# Substitutions in a minibinder against a MIP18 family-like domain-containing protein

Target sequence: MVTKEEVIEVLKSCYDPEIPINIIDLGLVYGIEIKEDRVHIKMTLTAPGCPMGGLIAEDVKRKVEAIKGVKEAEVELVWEPPWTPDRISEDAMRKITE

Starting minibinder, 87 residues: SIYAFLSPGEKRRLKFAYMRRAVRRAMAAARALGFSPEFRRRLKRNFRKLLRPLYEMHRGTPVEDFEVIAFESAGTFIRIQERIARQ

All structures and binding effects here are computed, and none is measured.

## The site

The binder's helices 2 and 3 meet two target regions: a loop bearing E18, I19 and P20, and a stretch including W83, P85, M93, I96 and T97. Both offer nonpolar surface and backbone hydrogen-bonding partners.

Each step alters the parent, the best design so far. From here on, residues belong to the binder unless labelled as the target's.

## Step 1: K49→H/T76→H/R83→N

Flag on these substitutions: a predicted affinity loss. In the parent, T76 hydrogen-bonds to target E18 and touches target I19, R83 rests on target P85, and K49 only grazes the target. Histidine may fit poorly in threonine's space, but the variant has no reliable model to show it. The parent stays.

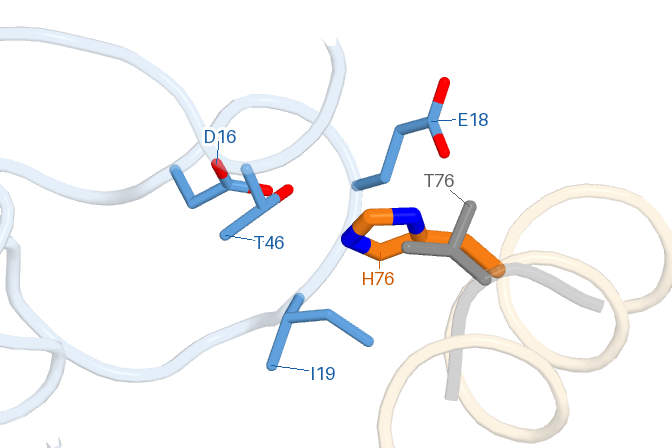
T76→H overlaid on the parent's pose, with the old side chain gray, the new one orange, and target D16, E18, I19 and T46 blue. Throughout, dashed lines are the polar contacts of just the one model drawn; only those that persist from model to model count as bonds in the text.

## Step 2: E72→R/S73→N

Now, with this helix 3 pair, predicted binding gets far better. E72 hardly reaches target E18, whereas R72 lies against it in a salt bridge, plausibly turning repulsion into attraction. N73 keeps serine's hydrogen bond to that residue's backbone.

The binder also shifts: F39 and R42 engage target T97, while T76 loses its bond to target E18 and I80 leaves target I19 and W83. Both substitutions carry forward and share the credit.

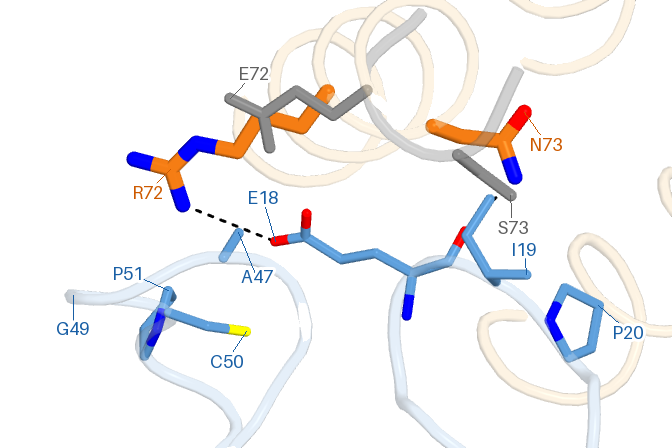
E72→R/S73→N near target E18, I19 and A47, with the old binder overlaid on the new pose.

## Step 3: P53→E/E64→S/D65→L

Against the target, this variant is predicted to perform far worse than the parent, which stays. P53 in helix 2 touches target P20, while E64 and D65 make no lasting contact. The variant cannot be placed reliably, and the contacts do not explain why.

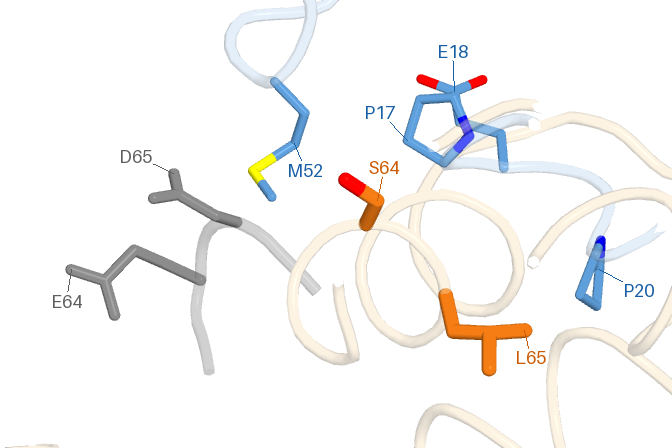
E64→S/D65→L overlaid on the parent's pose, with target P17, E18, P20 and M52.

## Step 4: L54→V/R79→V/R83→Y

Modelled binding trails the parent's by a wide margin. L54 covers target E18 and P20, while R79 and R83 hydrogen-bond to the target backbone at W83, P85 and I88. The valines may lack the necessary reach, though no dependable complex emerges. The set is dropped.

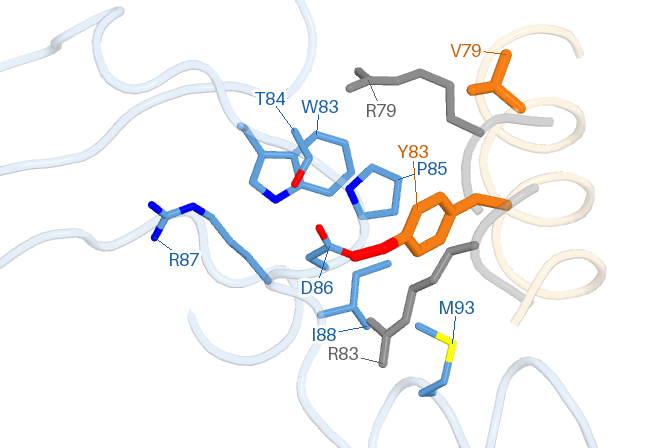
R79→V/R83→Y beside target W83, P85, D86 and I88.

## Step 5: I69→R/N73→D

Flag on this pair: a large predicted affinity loss. I69 leans on target E18, and N73 bonds to its backbone. Aspartate lacks asparagine's hydrogen-bond donor and could be repelled by that glutamate, though the variant's placement is uncertain. We keep the parent.

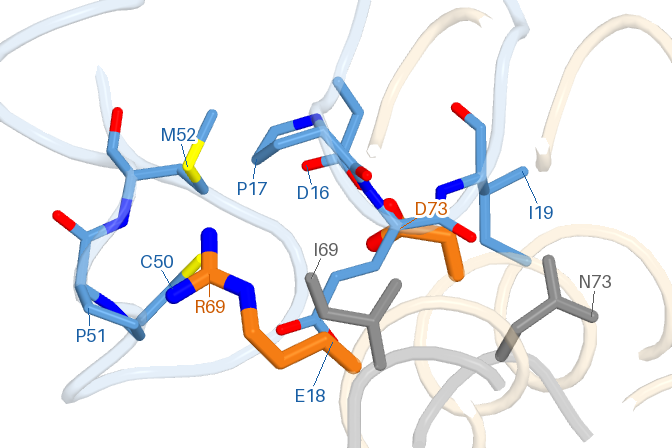
I69→R/N73→D overlaid on the parent's pose near target D16, P17, E18 and I19.

## Step 6: I2→L/R79→L

When it comes to these leucines, predicted binding gets far worse, and neither is kept. Loop position 2 has no steady contact either way, so suspicion falls on 79. Leucine loses arginine's bond to the backbone of target W83 and only brushes target P85. Helix 2 also loses contacts with target K95 and E98.

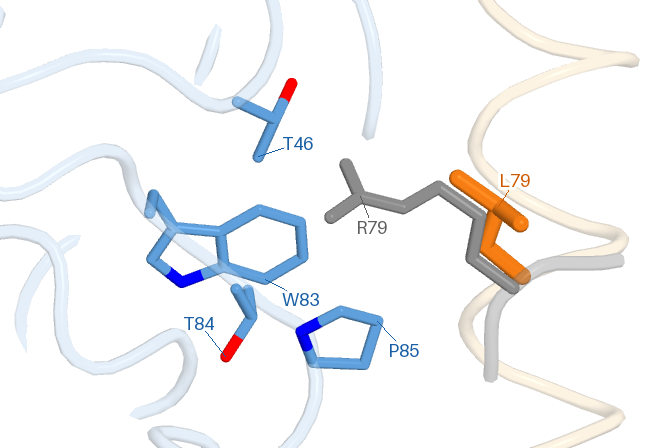
R79→L beside target T46, W83, T84 and P85.

## Step 7: F77→W/I80→F

This variant is expected to perform far worse than the parent and is discarded. F77 meets target I96, and I80 nestles among target P85, I88, M93 and I96. Both replacements are hydrophobic but larger, so crowding is plausible, although no trustworthy model confirms it.

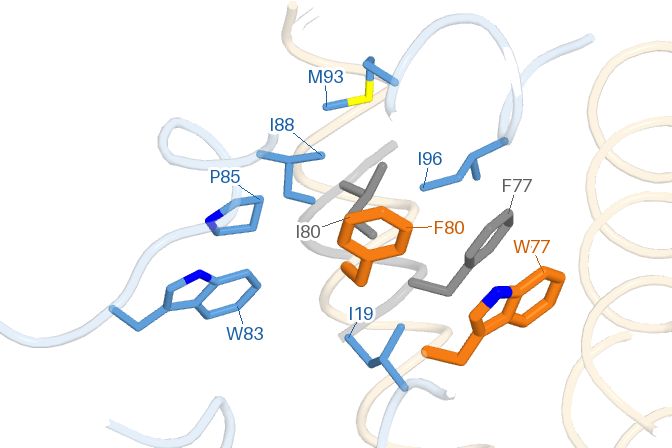
F77→W/I80→F among target I19, P85, I88, M93 and I96.

## Step 8: R42→N/R83→I

Computed binding falls far behind the parent's, so the parent stays. R42 bonds to the backbone of target T97, and R83 to that of target P85 and I88. Asparagine may be too short, and isoleucine's side chain cannot hydrogen-bond. The new contacts remain unresolved.

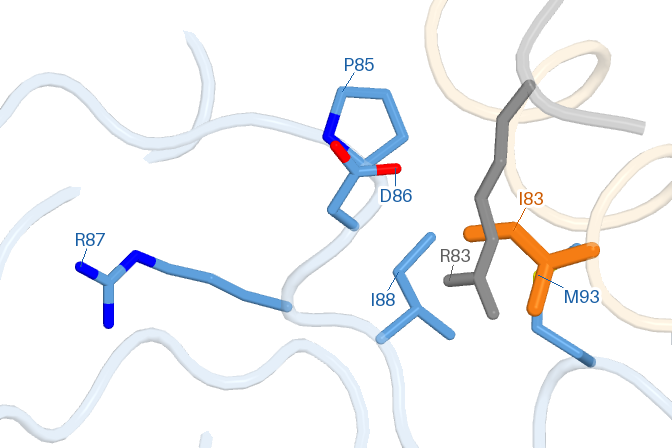
R83→I overlaid on the parent's pose near target P85, D86, I88 and M93.

## Step 9: Y3→D/P53→E

Flag on this pair: a predicted affinity gain. Loop position 3 still makes no steady contact, and E53 touches target P20 as proline does, so the contacts leave the gain unexplained. Both carry forward. P53→E also appears in step 3, a warning against blaming every member of a losing set.

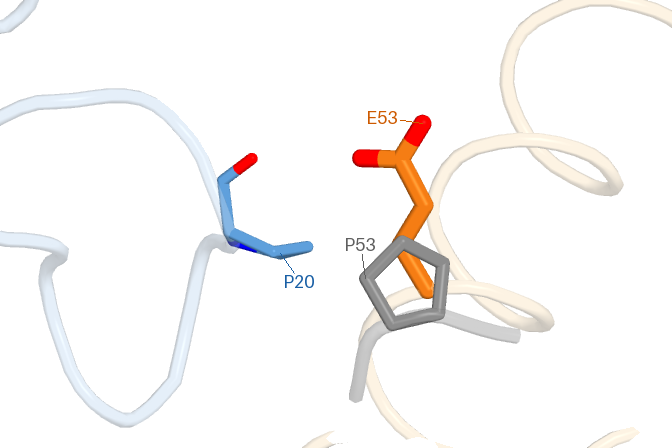
P53→E beside target P20.

## Step 10: R45→D/R72→E

Now, with these charge reversals, predicted binding gets far worse. D45 loses arginine's bond to the backbone of target E98. E72 puts like charge beside target E18, giving up the salt bridge and backbone bonds to target A47 and P48. New contacts from L43 and N46 apparently cannot compensate, and the parent stays.

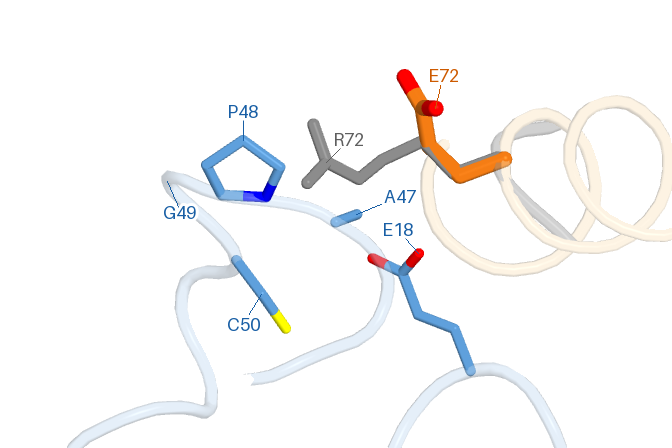
R72→E beside target E18, A47 and P48.

## Step 11: T76→G/I84→E

Against the target, this variant is modelled to perform far worse and is dropped. In the parent, T76 sits against target I19 and W83, and I84 against target M93 and T97. Glycine may loosen helix 3, and glutamate may suit that largely nonpolar patch poorly, but no reliable structure settles it.

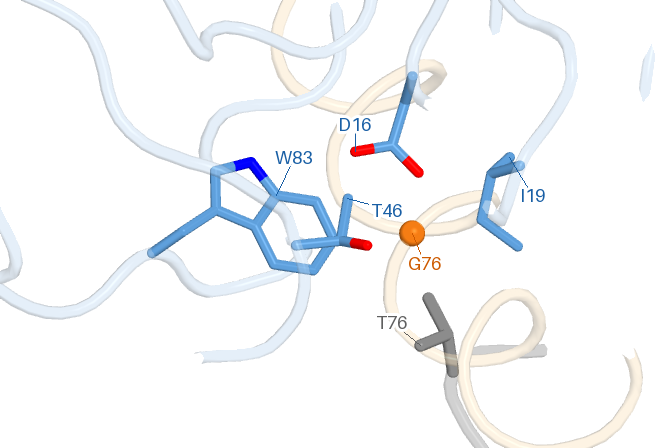
T76→G overlaid on the parent's pose near target D16, I19, T46 and W83.

## Step 12: R42→S/I84→Y/R86→N

Predicted binding lags far behind the parent's, and the set is rejected. It puts at risk R42's bond to target T97, I84's fit against target M93, and R86's salt bridge with target D86. Without a dependable complex, we cannot choose among these causes.

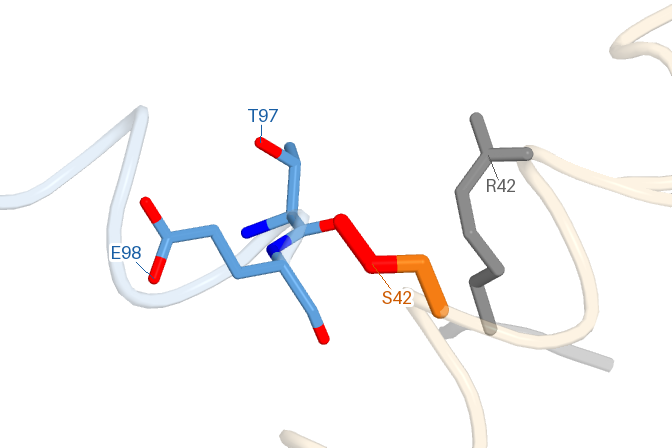
R42→S beside target T97 and E98.

## Step 13: E53→G/R72→K

Flag on this pair: a predicted affinity loss, so the parent stays. K72 still touches target E18 but lacks the salt bridge and the bonds to target A47 and P48. This suggests that arginine's branched tip matters beyond its charge. G53 also loses most contact with target P20 and may share the blame.

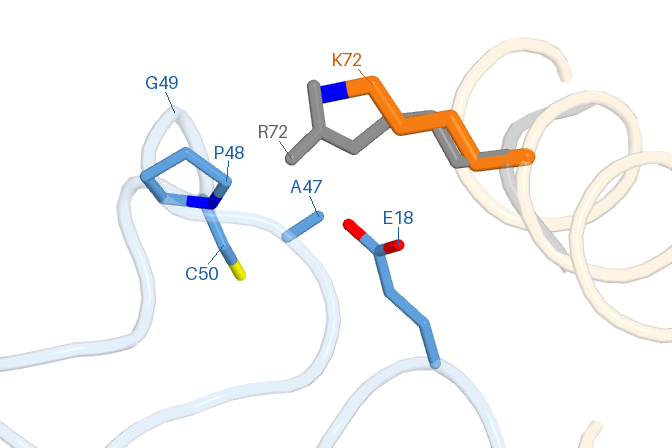
R72→K beside target E18, A47 and P48.

## Step 14: R72→M/I80→W/R83→I

When it comes to this trio, predicted binding gets far worse. It removes the arginines that pair with target E18 and E90, and tryptophan may overfill I80's niche, as suspected for phenylalanine. The variant finds no convincing placement and is discarded.

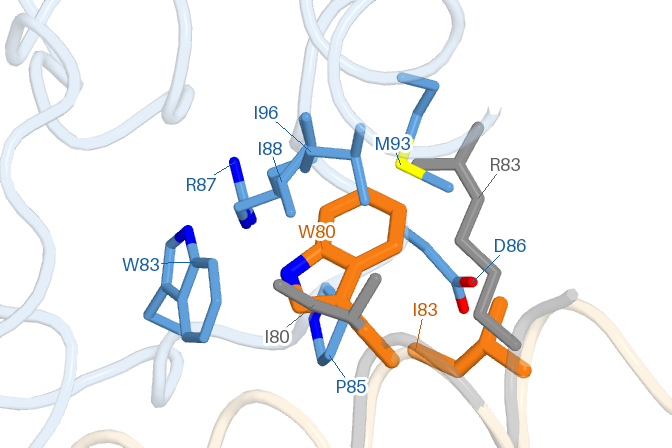
I80→W/R83→I overlaid on the parent's pose near target P85, I88, M93 and I96.

## Step 15: N46→L/R79→M

This variant is computed to perform far worse than the parent, which stays. N46 bonds to the backbone of target K95 and I96, and R79 to that of target W83. Nonpolar side chains cannot make those bonds, a likely cause even though the bound arrangement is uncertain.

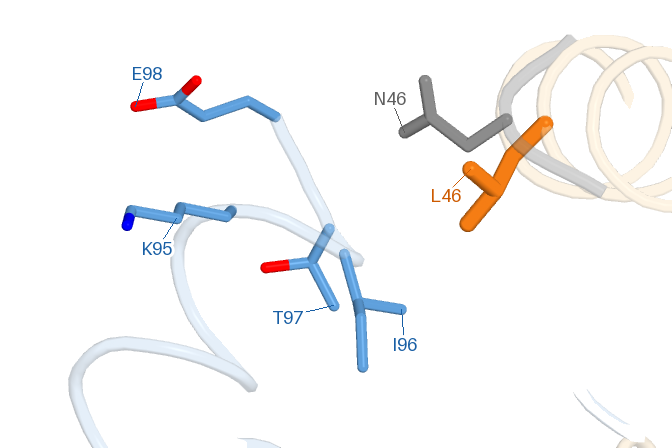
N46→L beside target K95, I96, T97 and E98.

## Step 16: G9→A/L50→M/R83→E

Predicted binding surpasses the parent's, and all three carry forward. M50 covers target I19 and P20, where leucine covers target P20 and I21. A9 has no steady contact but may stabilize helix 1.

E83 stays against target P85 and D86 but gives up arginine's backbone bonds and salt bridge, and R86 loses its salt bridge too. Meanwhile, R79 gains a backbone bond to target T46 and packing against target W83. No single substitution can claim the gain.

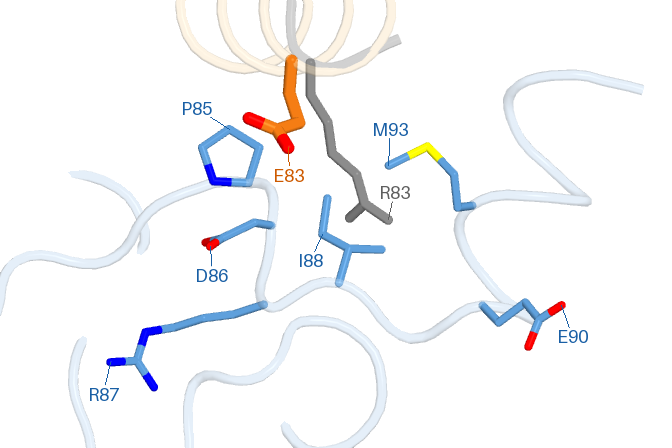
R83→E beside target P85, D86, I88 and E90.

## Step 17: N46→I/R79→L/E83→Y

Flag on this trio: a large predicted affinity loss, so the parent stays. As in step 15, N46 and R79 lose the groups that bond to the target backbone, which probably contributes. Tyrosine may also disturb E83's fit against target P85 and D86. No reliable model separates these effects.

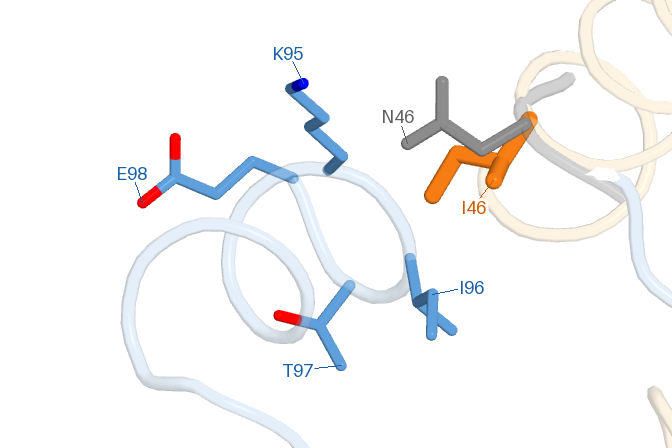
N46→I beside target K95, I96, T97 and E98.

## The resulting design

The best design comes from step 16 and is predicted to bind far better than the start. It carries Y3→D/G9→A/L50→M/P53→E/E72→R/S73→N/R83→E.

Final sequence: SIDAFLSPAEKRRLKFAYMRRAVRRAMAAARALGFSPEFRRRLKRNFRKMLRELYEMHRGTPVEDFEVIAFRNAGTFIRIQEEIARQ

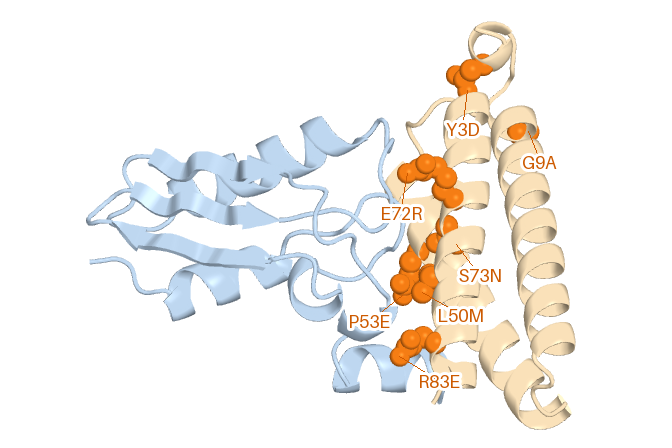
The final complex, with the target pale blue, the binder pale orange, and side chains that differ from the start as orange spheres.

## What this target wants

The predictions favor polar side chains that reach the target backbone: R72 for target A47 and P48, R79 for target T46 and W83, N73 for target E18, and R42, R45 and N46 for the target's C-terminal end. R72 also complements the charge of target E18.

They also favor closely fitted packing, with M50, L54 and M57 around target P20, T76 against target I19 and W83, and F77, I80 and I84 over the patch around target M93 and I96. Position 83 accepts arginine or glutamate, so it need not be positive.

Variants are predicted to fare worse with acidic residues at 72 or 73, nonpolar ones at 46 or 79, aromatics at 80 or 84, or glycine at 53 or 76. Since every step combines substitutions, these preferences remain inferences, firmest where they recur.